# Side-chain swaps in an antibody against a Txe/YoeB toxin

The target is a Txe/YoeB family addiction module toxin from Porphyromonas. Its binding site combines a strand with neighboring helices, and the binder is an antibody Fv.

Target sequence: MFQILFSQRAESDYDFITKNWSQASVRKVIKLLTEIEQDPRVGTGKPEQLKHYKDKEIWSRRIDKKNRLIYSIDNDEVLVILISMIGHYADK

Starting design: VH: QVQLVQSGAEVKKPGASVKVSCKASGYTFTDSYINWMRQAPGQGLEWMGWINPENGETTYADKFQGRVTFTLDTSISTAYMELSRLRSDDTAVYYCARRLAIDFAKNLDYWGQGTLVTVSS VL: DVVMTQSPLSLPVTLGQPASISCRSSQSLVKSNANLRLHWYLQKPGQSPQLLIFLKQVRASGVPDRFSGSGSGTDFTLKISRVEAEDVGVYYCMQTSQGPLTFGQGTKLEIK

The two are predicted to dock like this:
């Protein structure tokens, strides 16, 4: 299993989500975290490696139409860092 | 309708053993760990350990190592906790609780009703 | 082992008033999955403990929205915005971030 750590932004997004989103949406985020801990490259939410991050393994999962769970995978440490949960990936 | 139903209250003398049962229903028994806790009168909750019904693997809290044994009967979806060499300070309510094996939270989501074990001379 | 320390241990509250319970861990919970693997249980008089809040701030099914959780690092808080008579009981925090799992000592909430 992978260890999951939250970046400061991901922790802030999680706090906002749990306070402001529906319980169904919160449960979906928790389901995605469960899946990522098991295997960060397989599961629901259309797991996708982002093409714009060539030097780092960065992945996306769909939460809903507007929002994506963005995370990095470090195989050597068996670690996932959650980057953000609100909004889309921006390649700027 | 997840339920954990425990065996009834027991009165024991010091030096005896007690075996408490925990029958699970409403879910696939092998999908969860069964955790055991106790609560002395007027005191807080104390974790005793867990057993994995899938493979029988156990972990015991250090305080209980050597005195407690967890067992299973998977044919009836039942876990057991046996505590030996009872002392008066083992008087407590004993609880079983479920932890889903594949779950990010790893919390104890459903609890048995508790079993009072009284150890008195 | 991670020691969970609650305060206060006894909390008399007037009906309709807010209540706040603190839980502090002896080690940061960040190391093994962020400070999220902190949960709250309510044990009503004569009952077994029931899950109230999990993953720091997610309410369990059927739990009213007057209950909320917060915190980070080593410091965690359960808040009740307006205490009702049915809220009486003992509140426990519990961590599943590091083995073995450990409970706080409990906070007994009573109506004044």
């Amino acid at each position: 299993m992978f260890q999951i750590l939250f970046s400061q932004r991901a922790e802030s997004d999680y706090d906002f989500i749990t306070k402001n989103w529906s319980q169904a949406s919160v449960r979906k985020v928790i389901k995605l975290l469960t899946e990522i801990e098991q295997d960060p490259r397989v599961g629901t939410g259309k797991p996708e490696q982002l093409k714009h991050y060539k030097d780092k393994e960065i992945w996306s999962r769909r939460i809903d139409k507007k929002n994506r769970l963005i995370y990095s995978i470090d195989n050597d440490e068996v670690l996932v860092i959650l980057i953000s949960m609100i909004g889309h990936y921006a390649d700027k | 309708q997840v339920q954990l139903v425990q065996s009834g209250a027991e009165v024991k003398k010091p030096g005896a053993s007690v075996k408490v049962s925990c029958k699970a229903s409403g879910y696939t028994f092998t999908d969860s760990y069964i955790n055991w806790m106790r609560q002395a009168p007027g005191q807080g909750l104390e974790w005793m350990g867990w057993i994995n019904p899938e493979n029988g693997e156990t972990t015991y809290a250090d305080k209980f190592q050597g005195r407690v044994t967890f067992t299973l009967d998977t044919s009836i979806s039942t876990a057991y906790m046996e505590l030996s060499r009872l002392r008066s300070d083992d008087t407590a309510v004993y609880y079983c609780a479920r932890r889903l094996a594949i779950d990010f939270a790893k919390n104890l989501d459903y609890w048995g009703q508790g079993t009072l074990v009284t150890v008195s001379s | 082992d991670v020691v969970m320390t609650q305060s206060p241990l006894s909390l008399p509250v007037t009906l309709g008033q807010p209540a706040s319970i603190s839980c502090r861990s002896s080690q940061s919970l960040v190391k093994s999955n962020a400070n999220l693997r902190l949960h709250w249980y309510l044990q009503k008089p004569g009952q077994s403990p029931q899950l109230l809040i999990f993953l720091k701030q997610v309410r369990a099914s059927g739990v009213p929205d007057r209950f909320s959780g917060s915190g980070s690092g080593t410091d965690f808080t359960l808040k009740i915005s307006r205490v009702e008579a049915e809220d009486v009981g003992v509140y426990y925090c519990m961590q599943t971030s590091q083995g073995p799992l450990t409970f706080g000592q409990g906070t007994k909430l009573e109506i004044k």

Numbering is sequential along each chain. Binder residues carry a VH or VL label, and unlabelled residues belong to the target. The site offers nonpolar surface at I4, F6, Y14, V26, I30 and L33, acids at E11, D15 and E37, and polar groups at T18, T34 and Q38.

All structures and binding effects here are computed, and none is measured. Each variant is compared with the baseline, the best design so far.

## 1. VH I102Y/D103H

The VH I102Y/D103H variant is predicted to enhance affinity. VH Y102 keeps isoleucine's packing against target Q38 and also reaches M1, while VH H103, like the aspartate before it, only grazes the target. Elsewhere, VL F54 leaves R27, and VL Q57 loses its Y14 packing and D15 hydrogen bond.

The larger ring may help, as may removing a negative charge near E37, but the swaps come together. Both enter the baseline.

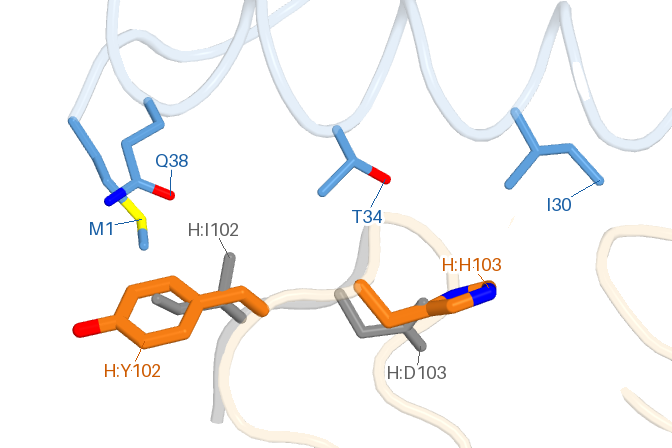
VH I102Y/D103H, with old side chains in gray, new ones in orange, and target M1, I30, T34 and Q38 in blue. Throughout, dashed lines are the polar contacts of just the one model drawn; the text follows the consensus of the predictions, so the two can differ.

## 2. VL N35S

VL N35S is favorable for predicted binding. Asparagine and serine both hydrogen-bond to target E11 from CDR-L1. Meanwhile VL Q57 gains a hydrogen bond to the D15 backbone, and VL V58 loses touch with I30. The shorter side chain may fit more easily, though the contacts give no clear reason. The swap is kept.

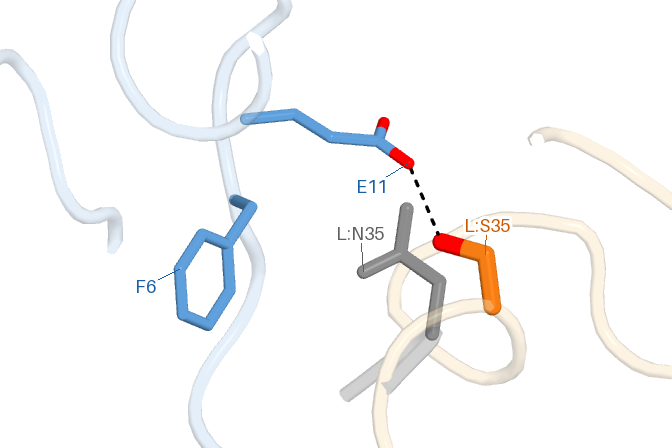
VL N35S beside target F6 and E11.

## 3. VH Y102I

VH Y102I, placed in the baseline, shifts modelled binding unfavorably. Either residue rests against target Q38 from CDR-H3, so the contacts do not explain the difference. This isolated reversal does suggest that tyrosine contributes to the gain in variant 1, and the baseline keeps it.

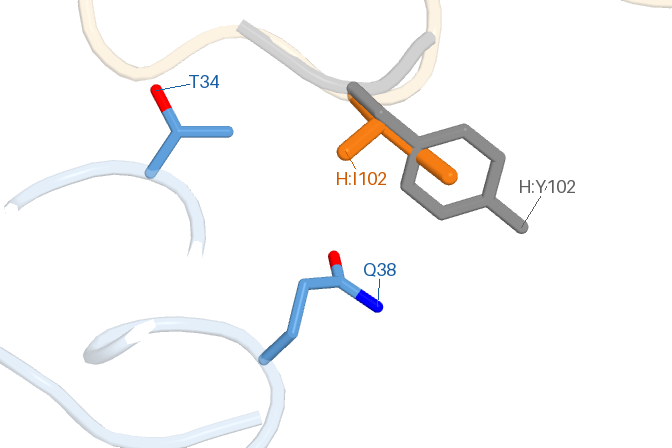
VH Y102I near target T34 and Q38.

## 4. VH F104I and VL L55M

VH F104I with VL L55M: a far worse binder by prediction. VH F104 lies against target I4, L33 and T34, whereas isoleucine packs against L33 and E37, keeping the backbone hydrogen bond to T34. VL M55 preserves leucine's contacts with Y14 and I30. Losing the aromatic ring is thus the likelier cause, although the pair cannot prove it. Neither swap is kept.

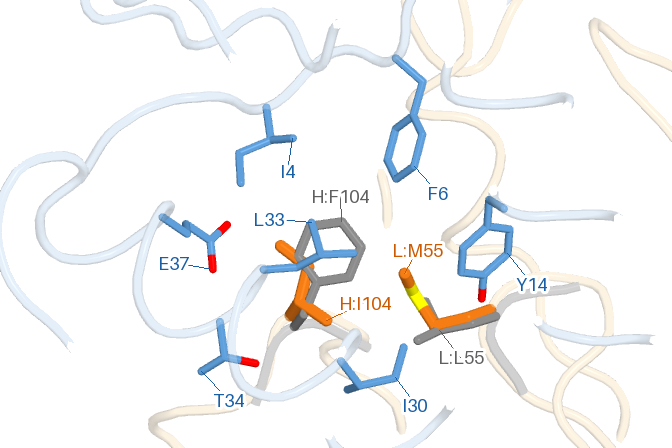
VH F104I and VL L55M among target I4, F6, Y14, I30, L33 and T34.

## 5. VH F104D and VL K56R/V58P

Where VH F104D and VL K56R/V58P are made, computed affinity falls steeply. The complex cannot be modelled reliably, so the new contacts are unknown. Aspartate would bring charge to a largely nonpolar patch, arginine could disturb the VL K56 salt bridges to E11 and D15, and proline could distort CDR-L2 beside V26. The baseline stands.

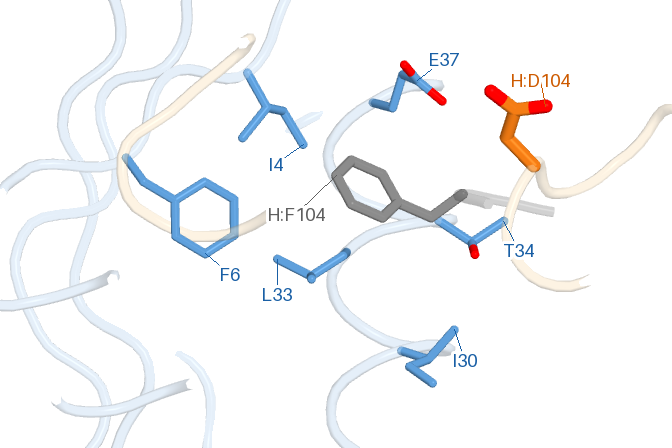
VH F104D laid onto the earlier design's pose, with target I4, F6, I30, L33, T34 and E37.

## 6. VH Y102H and VL N33R/L36Y

The variant with VH Y102H and VL N33R/L36Y is predicted to reduce affinity greatly. VH H102 adds a hydrogen bond to Q38, and VL R33 engages F6 instead of I4 and L5. VL Y36 hydrogen-bonds to E11 but gives up leucine's packing against F6 and Y14.

VL S35 and VL K56 lose their links to E11, and VL L55 its backbone bond to Y14. The new polar contacts apparently cannot replace the old network, and the swaps are dropped.

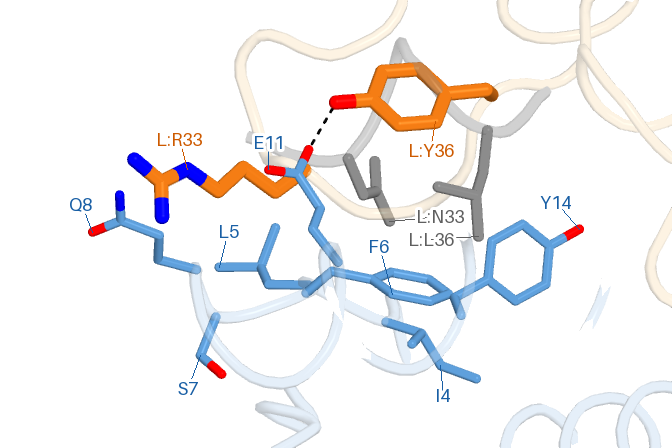
VL N33R/L36Y with target I4, L5, F6, E11 and Y14.

## 7. VH A101I/Y102I and VL Q57S

VH A101I/Y102I with VL Q57S is favorable for modelled binding. VH position 101 makes no lasting target contact before or after, and VH I102 still meets Q38. In CDR-L2, VL S57 keeps glutamine's hydrogen bond to T18 but releases D15, while VL K56 gains packing against Y14 and VL V58 against I30.

Since VH Y102I alone is unfavorable, the benefit probably comes from one or both of its companions. Serine may, for example, let its loop settle closer. All three swaps enter the baseline.

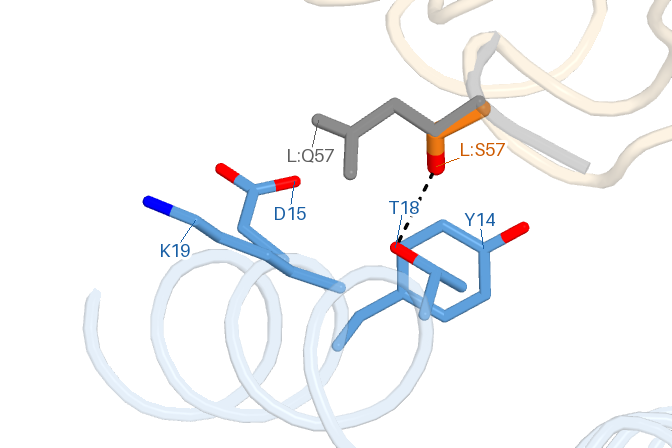
VL Q57S facing target Y14, D15, T18 and K19.

## 8. VL S57I

VL S57I shifts predicted binding sharply for the worse. Isoleucine touches Y14, D15 and T18, but its side chain cannot make serine's hydrogen bond. The packing just gained by VL K56 and VL V58 disappears, as does the VL S35 bond to E11. A branched, nonpolar group seems to hold the loop away from the helix. Serine stays.

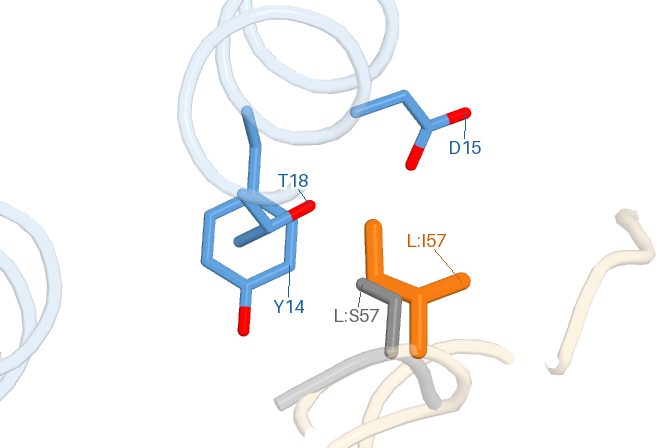
VL S57I against target Y14, D15 and T18.

## 9. VH H103L

VH H103L: a much weaker predicted binder. Both residues only brush the target, but their neighbors change partners. VH I102 moves from Q38 to T34, the VH F104 backbone bond switches from T34 to E37, and VH K106 loses its salt bridge with E37. This suggests that a residue with little direct contact can govern how CDR-H3 sits. Histidine is retained.

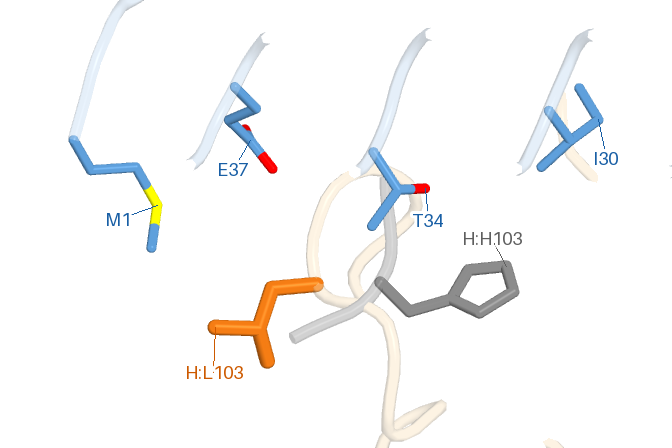
VH H103L near target M1, I30, T34 and E37.

## 10. VH F104L and VL K31W

With VH F104L and VL K31W, expected affinity drops a long way. VH L104 packs against I30 and L33, losing the ring's reach to I4 and F6. VL W31 engages I4 and E37, where lysine only skims L5, yet the VH K106 salt bridge to E37 is lost. Either swap could be responsible, and neither is kept.

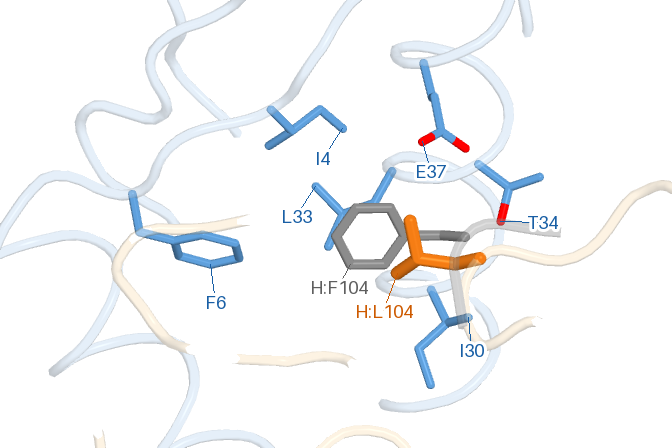
VH F104L among target I4, F6, I30, L33, T34 and E37.

## 11. VH F104V

The VH F104V variant is computed to reduce affinity. Valine holds on to L33 and T34, including the backbone hydrogen bond, but falls short of I4 and F6. VL F54 and VL V58 also lose I30. This swap isolates the position and supports the idea that the ring matters because it spans from helix to strand. Phenylalanine stays.

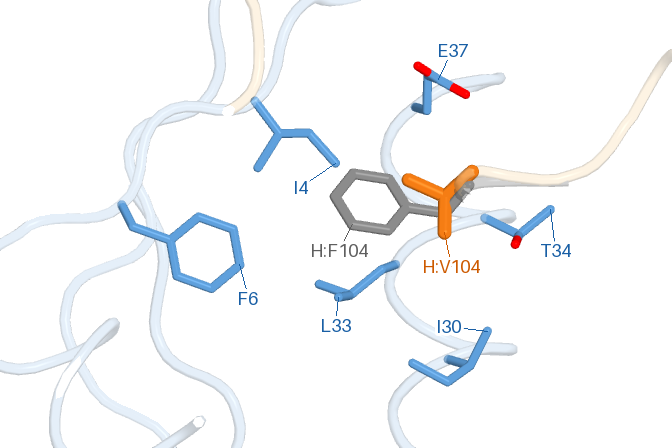
VH F104V with target I4, F6, I30, L33, T34 and E37.

## 12. VH I102L and VL K56V/S57R

VH I102L with VL K56V/S57R is strongly unfavorable for predicted binding. VH L102 still meets Q38. VL V56 forfeits lysine's salt bridges to E11 and D15 and its packing against Y14, while VL R57 trades the T18 hydrogen bond for packing and a salt bridge to D15. Moving the positive charge one position along appears to be a poor substitute, though no swap is isolated. The baseline is unchanged.

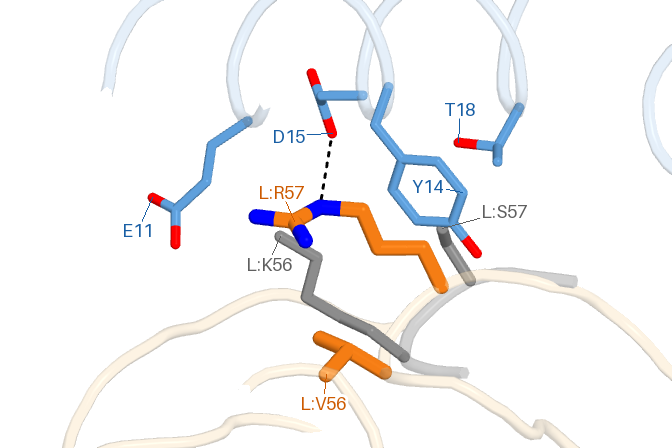
VL K56V/S57R opposite target E11, Y14, D15 and T18.

## 13. VL L36I

VL L36I leaves modelled binding about where it is. Isoleucine covers F6 and Y14 as leucine does, consistent with their similar size and chemistry. The VL S35 hydrogen bond to E11 disappears, so that loss alone is unlikely to explain the large drops in other variants. The baseline keeps leucine.

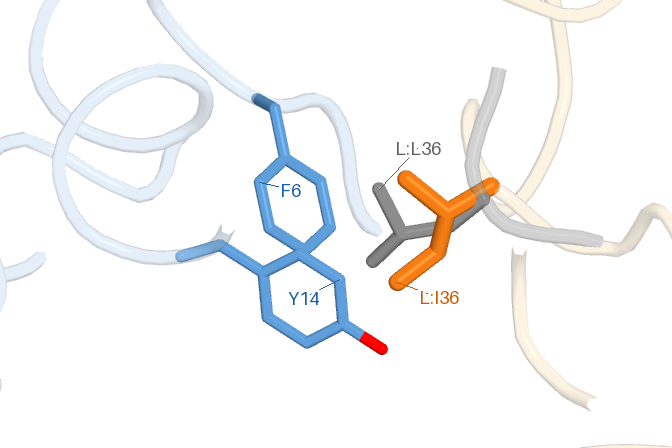
VL L36I beside target F6 and Y14.

## 14. VH I102G and VL F54Y

VH I102G with VL F54Y: a worse binder, as computed. Glycine replaces packing against Q38 with a backbone hydrogen bond, while the framework residue VL Y54 stays on I30. VH F104 loses F6, and VH K106 its bridge to E37. Glycine may loosen CDR-H3, but an effect of the tyrosine cannot be excluded. Both swaps are set aside.

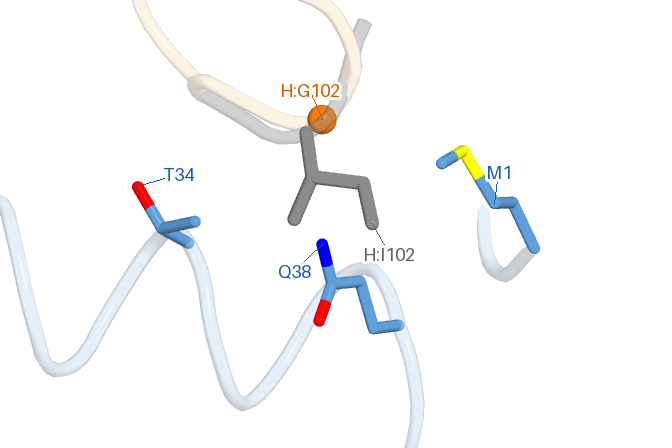
VH I102G near target M1, T34 and Q38.

## 15. VL S32F/L36Y

Where VL S32F/L36Y is made, predicted affinity falls sharply. VL F32 makes a backbone hydrogen bond to Q3, which serine hardly reaches. VL Y36 keeps F6 and Y14 this time and again bonds to E11, while VL S35 and VL K56 lose that partner, as in variant 6. Tyrosine may compete with lysine for E11, although it is never tested alone. Neither swap is kept.

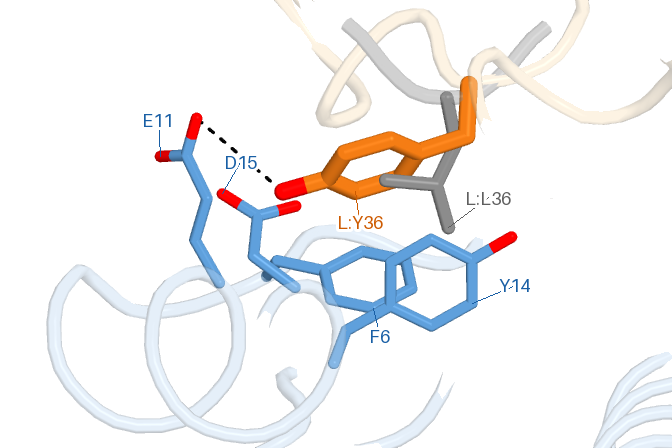
VL L36Y with target F6, E11, Y14 and D15.

## The resulting design

Variant 7 is the best overall and is predicted to bind far better than the start, with a confidently modelled interface. It carries VH A101I/D103H and VL N35S/Q57S, with VH position 102 back at isoleucine.

Final design: VH: QVQLVQSGAEVKKPGASVKVSCKASGYTFTDSYINWMRQAPGQGLEWMGWINPENGETTYADKFQGRVTFTLDTSISTAYMELSRLRSDDTAVYYCARRLIIHFAKNLDYWGQGTLVTVSS VL: DVVMTQSPLSLPVTLGQPASISCRSSQSLVKSNASLRLHWYLQKPGQSPQLLIFLKSVRASGVPDRFSGSGSGTDFTLKISRVEAEDVGVYYCMQTSQGPLTFGQGTKLEIK

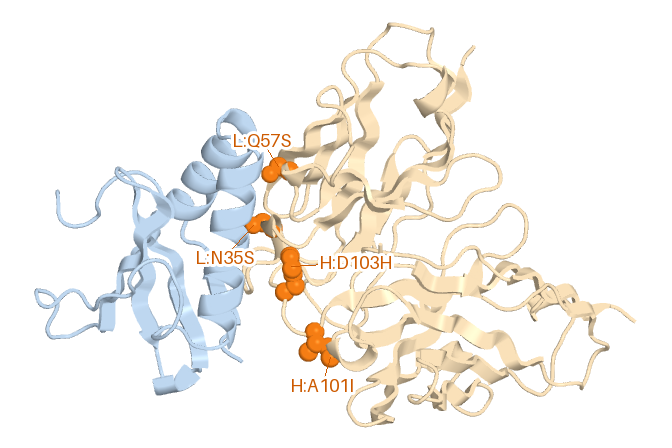
The whole final complex, with the target pale blue, the binder pale orange, and side chains that differ from the start as orange spheres.

## What this target wants from a binder

The predictions favor nonpolar packing bordered by positive charges. Phenylalanine at VH 104 spans target I4, F6, L33 and T34, while leucine or isoleucine at VL 36 covers F6 and Y14. VL N33 lies along the strand, and VL F54, VL L55 and VL V58 gather around I30. VL K56 pairs with E11 and D15, and both VH K106 and VL R37 pair with E37.

Small polar side chains suit the adjoining positions: serine at VL 35 faces E11, and serine at VL 57 faces T18. In CDR-H3, histidine is favored over leucine at VH 103. Position VH 102 appears to prefer a side chain that can pack against Q38, with tyrosine ahead of isoleucine in the only direct comparison.

The predictions argue against smaller side chains at VH 104 and isoleucine at VL 57. Less certainly, because the evidence comes from combined swaps, they disfavor tyrosine at VL 36, glycine at VH 102 and replacing VL K56. Across the site, they tend to favor preserving the existing salt bridges and packing over adding contacts that displace them.